Researcher: How does a nanobody grip a site where greasy helical surfaces are interspersed with charged and polar side chains?

Modeller: It has to cover the nonpolar parts while leaving partners for any polar groups it buries. Our target is an AraC family transcriptional regulator from Pseudomonadota, possibly just one domain. The structures and outcomes here all come from computation, and none is measured.

Researcher: Both chains are numbered sequentially, with no antibody scheme.

The target is MKNDSEIGLHCPDRRVVNAVGLMRQRTFEPGSIASIAQAIGTTERELTRLFRKHLRVAPLQYWRGMRLNTAKWMVVNSDRSITQIAYECGFTDSSHLIHWFKREYNVTPSKLRRLQSDFGVH

The starting nanobody is QVKLEESGGGLVQAGGSLRLSCAASGRTLSIFTMGWFRQTPGKERELVAAISWFSGSTHYADSVKGRFTISRDNAKSTVYLQMNSLKPEDTAVYYCAAEGLGGRFAYWGPGTQVTVSS

A model of the two together, with the target as the first chain:
């Protein structure tokens, strides 16, 4: 078994940590991966390489995942309409949210809510 | 990969309190949600509480609302479950679990026993 000490010898790149921090601060703001890369002193190409190496996903997929995670929490924890959730989470409309939500979670927001599910564990 | 390890379980009298901890290691930036599940023999695991790794938003099963509090310390990659006003029906194995981009709780700890006696 590879243990945590071997993982610690290959510490995550600080630029990945910093980029994630900025994405969290700017979760719903307009912006591009290029702007995140510039703010931490690297290029979009290098940031993409680092994200794929350390997180196994592209930076945009990761950042959109934060928005989708927030939307899922609102679906489960509130009675807000799917249209309201889309707007509040930075999607252009409900169709835009539904498209990415279904790709990420394999269930629509409305279906998840109808299942009365604690995060789809049913 | 992500590895989870629970601690803090044990035997407690009804009305008492326990605090569970779950330490995450490995690719912890892949975690979007941490949760606590519990299971009694012969029953399915049920979600007890969940917390968003990035926003700190929380969710609780109705049976534990007002008695249990989930919290996180992202610097330590650790999630806590404070369990107050414990009842015998809270007796179960408690599992820490983590959810990433796919929205499925894919990472699980080995579990810790909580026993609440009358």
């Amino acid at each position: 078994m590879k243990n945590d000490s071997e993982i610690g010898l290959h510490c995550p790149d600080r630029r990945v940590v910093n980029a994630v921090g900025l994405m969290r601060q700017r979760t719903f703001e307009p912006g591009s991966i290029a702007s995140i890369a510039q703010a931490i002193g690297t290029t979009e190409r290098e940031l993409t390489r680092l994200f794929r190496k350390h997180l196994r996903v592209a930076p945009l997929q990761y950042w959109r995942g934060m928005r989708l995670n927030t939307a899922k929490w609102m679906v489960v924890n509130s009675d807000r309409s799917i249209t309201q959730i889309a707007y509040e989470c930075g999607f252009t409309d409900s169709s835009h949210l539904i498209h990415w939500f279904k790709r990420e979670y394999n269930v629509t927001p409305s279906k998840l809510r109808r299942l009365q599910s604690d995060f789809g564990v049913h | 990969q992500v590895k989870l390890e629970e601690s803090g379980g044990g035997l407690v009298q009804a009305g008492g309190s326990l605090r569970l901890s779950c330490a995450a290691s490995g690719r912890t930036l892949s975690i979007f949600t941490m949760g606590w599940f519990r299971q009694t023999p012969g029953k399915e695991r049920e979600l007890v509480a969940a917390i968003s790794w990035f926003s700190g938003s929380t969710h609780y099963a109705d049976s534990v609302k007002g008695r249990f509090t989930i919290s996180r310390d992202n610097a330590k990659s650790t999630v806590y479950l404070q369990m107050n006003s414990l009842k015998p029906e809270d007796t179960a194995v408690y599992y820490c679990a983590a959810e990433g981009l796919g929205g499925r709780f894919a990472y699980w700890g080995p579990g810790t026993q909580v026993t609440v006696s009358s």

The best design so far serves as the template for each variant. What does S52T+G102L, in CDR2 and CDR3, do?

Modeller: It is a far poorer predicted binder. T52 rests on the target's W73 as serine does, and L102, like glycine, only grazes the target's E104 and Y105. But the nanobody shifts, and its L29, T58 and H59 lose contacts with the target's V17, N77 and V76, respectively. The added bulk seems to buy nothing.

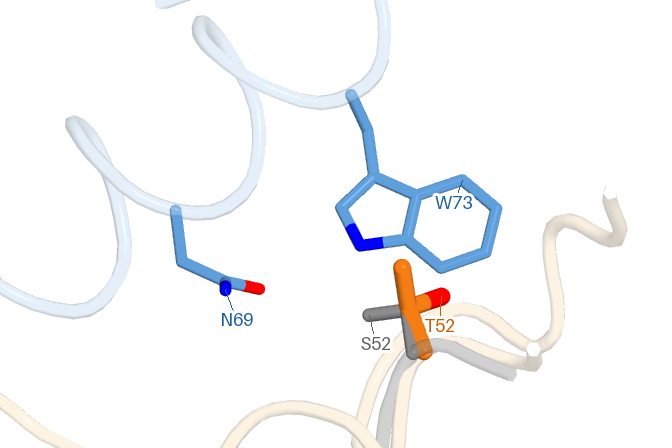
S52T beside the target's N69 and W73, with the old side chain gray, the new one orange and target residues blue. Each close-up shows one of several predicted models, with close polar atoms joined by dashes; the discussion ignores those that don't recur across predictions.

Researcher: What about L29F+F54D, in CDR1 and CDR2?

Modeller: This ranks far worse, with no reliable placement on the target. In the template, L29 nestles against the target's V17 and V20, while F54 lies on its R24, Y62 and M66. Phenylalanine may crowd the first spot, and aspartate cannot cover the second as a ring does.

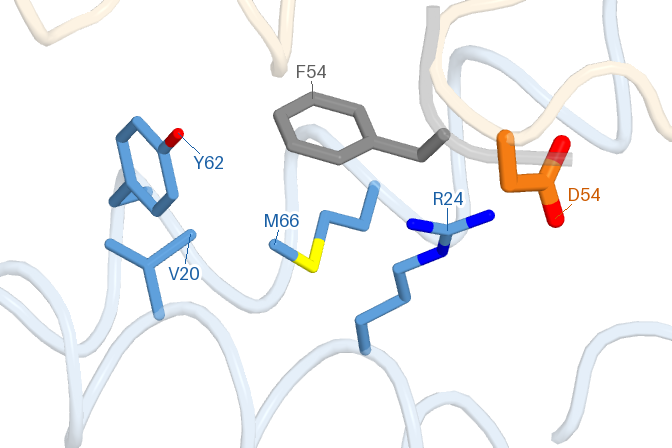
F54D near the target's V20, R24, Y62 and M66, with the variant laid onto the template's pose.

Researcher: And T33G+F54Q, in the same loops?

Modeller: The modelled interaction gets much weaker, and the pose is again uncertain. Glycine lacks the hydroxyl with which T33 hydrogen bonds to the target's N69, and glutamine puts a polar amide in place of the F54 ring. Either loss could be responsible.

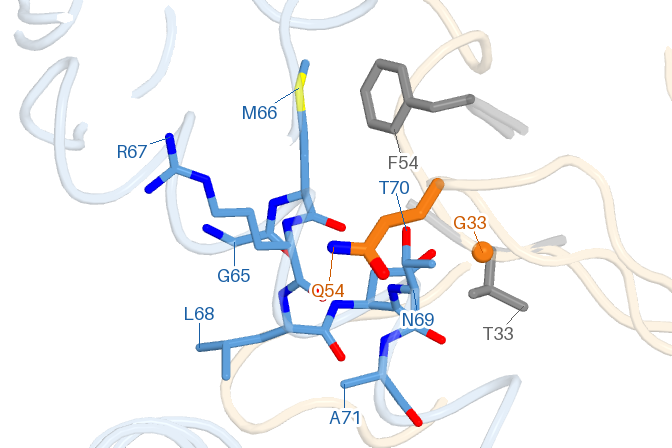
T33G+F54Q near target residues G65 to A71, with the variant superimposed on the template's pose.

Researcher: How does S57F+G102N, in CDR2 and CDR3, fare?

Modeller: It comes out ahead in the prediction and becomes the template. F57 meets the target's W73, as serine does, but offers the indole a broad aromatic face. N102 remains peripheral, and the binder's H59 loses touch with the target's V76. Better ring packing is a plausible reason, though the two replacements are not separated.

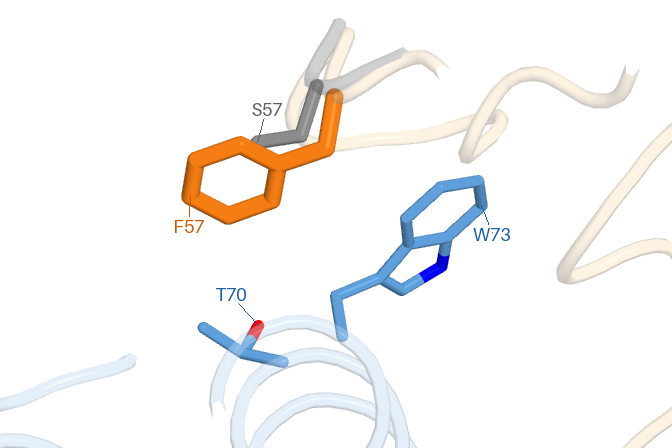
S57F next to the target's T70 and W73.

Researcher: What happens with R27T+S52L, in CDR1 and CDR2?

Modeller: That is a better predicted binder, so both replacements carry forward. R27 hydrogen bonds to the backbone of the target's H54 but sits against its like-charged R56; threonine gives up both the bond and the likely repulsion. L52 extends serine's contact with the target's W73 to N69 and T70, and the binder's T33 and L47 also reach W73. Charge relief and fuller packing may both contribute.

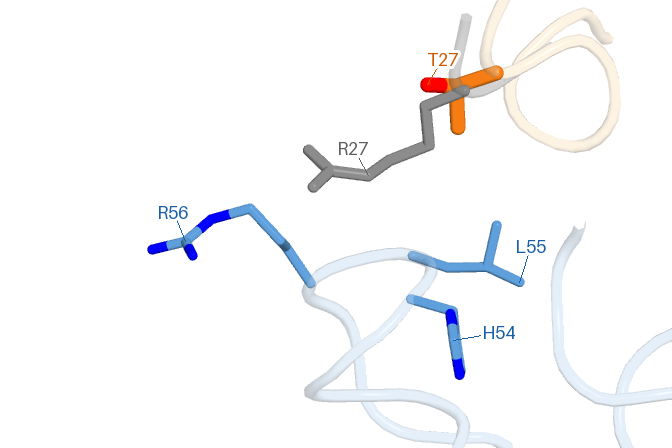
R27T beside the target's H54, L55 and R56.

Researcher: And A50E+G103Y, in CDR2 and CDR3?

Modeller: It ranks worse. A50 touches the target's W73, and the G103 backbone hydrogen bonds to its K72, whereas neither new residue holds a lasting contact. The pose moves, taking the binder's T33 and L47 off W73. These close approaches may leave little room for large side chains.

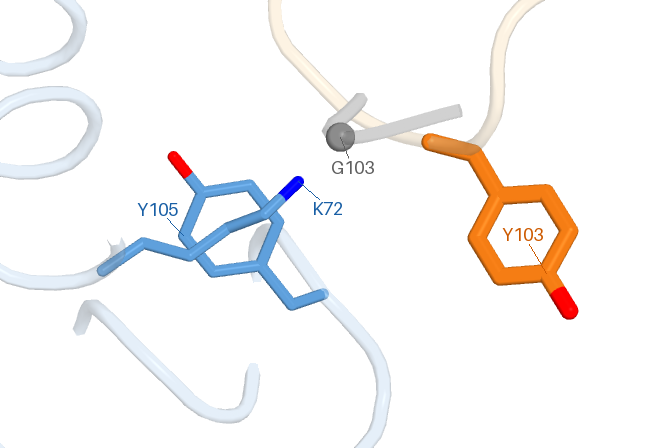
G103Y near the target's K72 and Y105.

Researcher: What does F32Y+A50L, in CDR1 and CDR2, give?

Modeller: A much poorer predicted binder. Y32 keeps phenylalanine's packing on the target's Y62, G65, M66 and N69 and adds a hydrogen bond to the Y62 backbone. L50, like alanine, touches the target's W73. Yet the nanobody shifts, and its F54 loses a backbone hydrogen bond to the target's R24. Extra bulk at either position could disturb the fit.

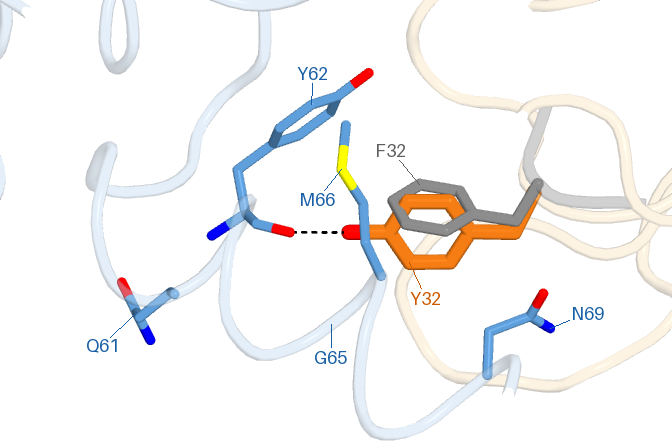
F32Y among the target's Q61, Y62, G65, M66 and N69.

Researcher: How about S55D+E99Q, in CDR2 and CDR3?

Modeller: The pair falls far behind in the prediction, without a dependable pose. In the template, E99 forms a salt bridge with the target's K72 and hydrogen bonds to its N69 and W73, while S55 just brushes its T70. One charge is removed and another introduced, and this variant cannot tell us which matters.

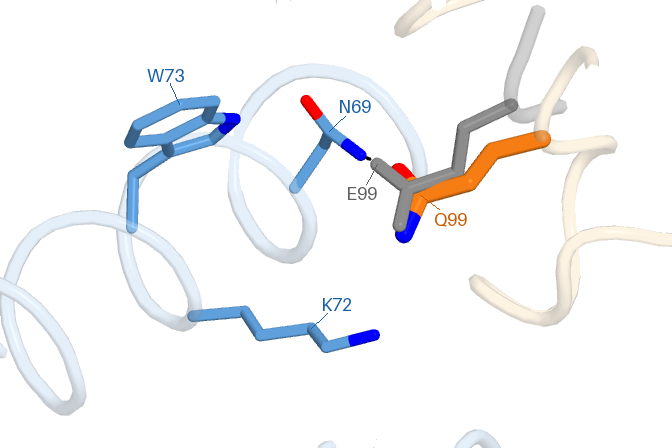
E99Q near the target's N69, K72 and W73.

Researcher: And T33Y+L101Y, in CDR1 and CDR3?

Modeller: That ranks far worse, and no convincing complex emerges. The template's T33 hydrogen bonds to the target's N69 and W73, and its L101 fits against the target's V57, Q61 and E104. Tyrosine may be too large for one or both spaces.

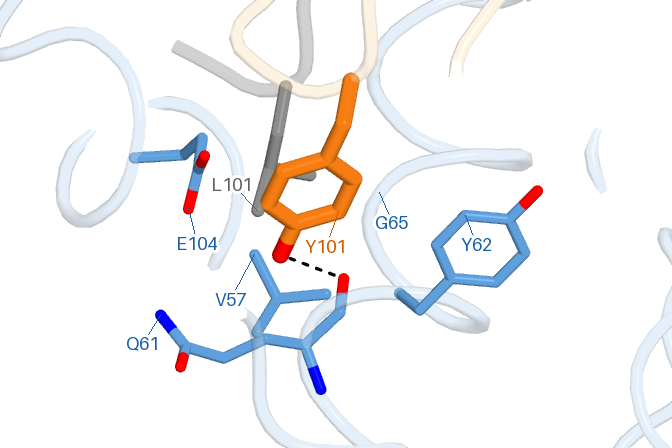
L101Y near the target's V57, Q61, Y62, G65 and E104.

Researcher: What about E99Q+F105W, both in CDR3?

Modeller: The modelled interaction gets stronger, making this the template. Q99 trades glutamate's salt bridge for a hydrogen bond to the target's K72, and its amide, which can also donate, bonds to the F119 backbone. Where F105 leans on the target's W73, W105 instead hydrogen bonds to the D118 backbone. The binder's T33 and L47 also leave W73, and with framework F37 they settle against D118 and F119 in the target's tail.

So the salt bridge is dispensable here. That casts suspicion on S55D in the earlier pairing, although W105 might be compensating.

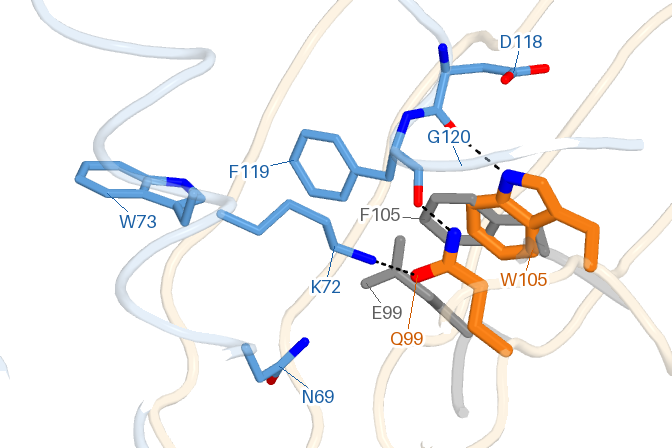
E99Q+F105W with the target's N69, K72, W73, D118, F119 and G120.

Researcher: How does F54E+N102H, in CDR2 and CDR3, compare?

Modeller: It is a far poorer predicted binder. E54 still touches the target's R24 but loses phenylalanine's backbone hydrogen bond there and its packing on Y62 and M66. H102 gains a hydrogen bond to the target's E104, while the binder's W105 loses its bond to the tail. Aspartate, glutamine and glutamate at binder position 54 all accompany large drops, suggesting that nonpolar coverage matters, though each comes with another replacement.

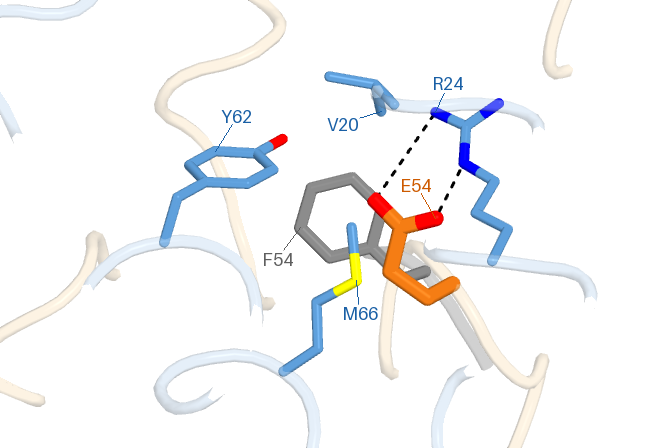
F54E beside the target's V20, R24, Y62 and M66.

Researcher: And G26P+F32W, both in CDR1?

Modeller: This ranks much worse. P26 presses on the target's H10, which glycine only skims, and W32 touches the same helical patch as phenylalanine. However, the pose changes, and the binder's F37 and Q99 lose contacts with the tail. A stiffer loop or a larger ring could be tilting the nanobody.

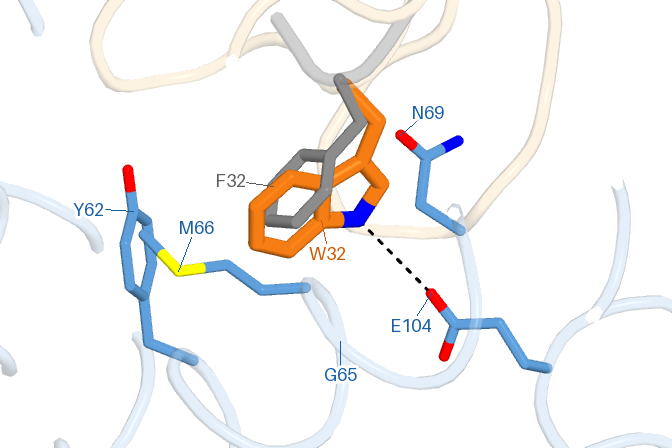
F32W among the target's Y62, G65, M66, N69 and E104.

Researcher: What of T27I+T28G, also in CDR1?

Modeller: The modelled interaction becomes far weaker. Old and new residues alike make only glancing contact around the target's H10. Elsewhere, the binder's F54 leaves the target's Y62, and its F37 leaves D118. The local contacts don't explain so large a drop, though glycine might loosen the loop.

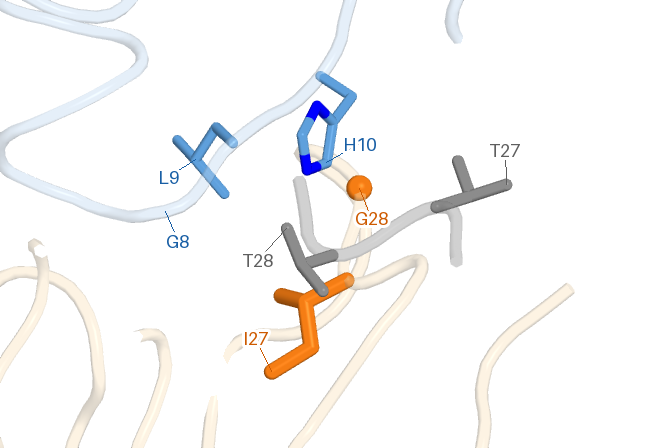
T27I+T28G near the target's G8, L9 and H10, with the old binder laid onto the new pose.

Researcher: And F32V+T58K, in CDR1 and CDR2?

Modeller: It comes out far behind in the prediction. V32 retains only the target's N69 from phenylalanine's patch, probably being too short to span it. T58 has a backbone hydrogen bond to the target's W73, but K58 finds no stable partner. The nanobody moves, and its T33, F37 and L47 lose their hold on the tail.

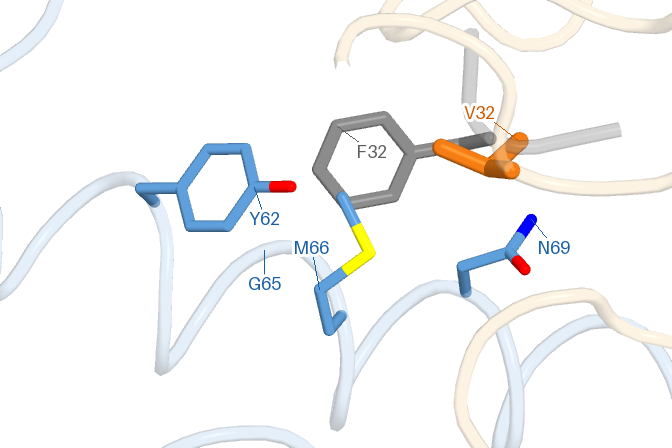
F32V facing the target's Y62, G65, M66 and N69.

Researcher: What does L52S+W105F, in CDR2 and CDR3, do?

Modeller: Restoring these starting residues gives a poorer predicted binder. L52 touches the target's N69, W73 and F119, whereas serine reaches only W73. F105 rests on the target's F119 but lacks the indole NH that can bond to the D118 backbone. This supports keeping the pair without showing which matters more.

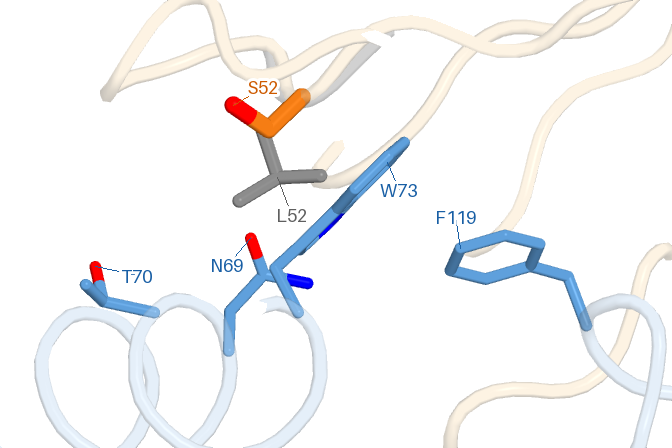
L52S near the target's N69, T70, W73 and F119.

Researcher: How about F32M+R104M, in CDR1 and CDR3?

Modeller: It ranks about level, and the template stays. M32 keeps the target's Y62 and M66 but gives up G65 and N69. M104 touches the target's H122, where arginine touches V121. Flexible methionine may adapt to the F32 patch better than the bulkier rings or short valine, unless M104 offsets a loss.

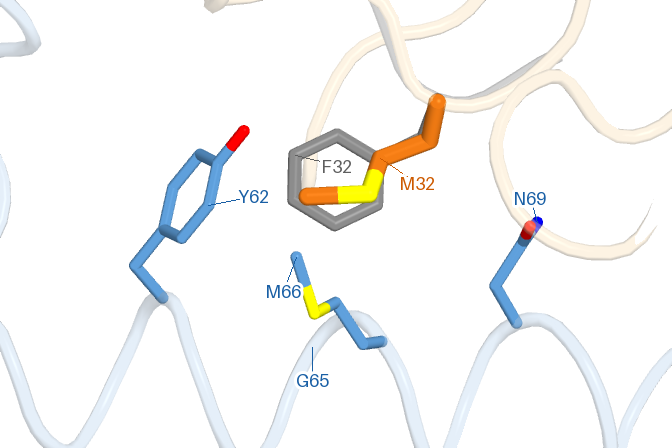
F32M beside the target's Y62, G65, M66 and N69.

Researcher: Which design is best overall?

Modeller: The one carrying R27T+S52L+S57F+E99Q+G102N+F105W. It is a far better predicted binder than the start, with a confidently modelled interface.

Its sequence is QVKLEESGGGLVQAGGSLRLSCAASGTTLSIFTMGWFRQTPGKERELVAAILWFSGFTHYADSVKGRFTISRDNAKSTVYLQMNSLKPEDTAVYYCAAQGLNGRWAYWGPGTQVTVSS

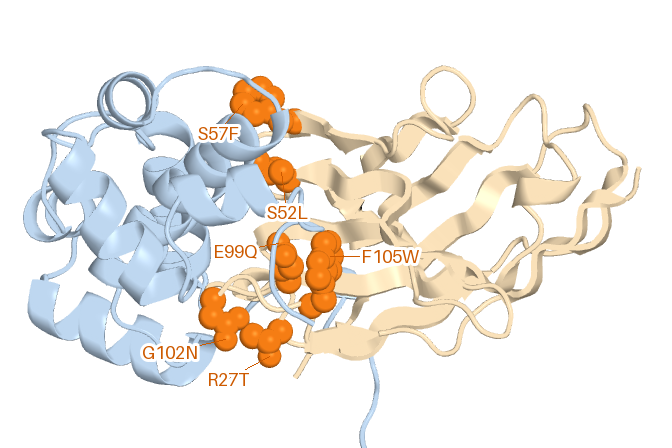
The whole final complex, with the target pale blue, the binder pale orange and side chains that differ from the start as orange spheres.

Researcher: So what does this target want from a binder?

Modeller: The predictions favor well-sized nonpolar side chains on its helices. The binder's L29 covers the target's V17 and V20, F32 and F54 share its Y62 and M66, L52 and F57 flank its W73, and L101 meets its V57 and Q61.

They also favor neutral hydrogen-bonding groups: the binder's T33 for the target's N69, Q99 for its K72 and F119 backbone, and W105 for its D118 backbone. The nanobody framework helps hold that tail.

With the caution that every replacement comes in a pair, the predictions argue against polar residues at binder position 54, acid at 55, enlarging 33, 50, 101 or 103, and tyrosine, tryptophan or valine at 32. Positive charge beside the target's R56 also looks worth avoiding, as does any added contact that pushes the rest of the interface out of place.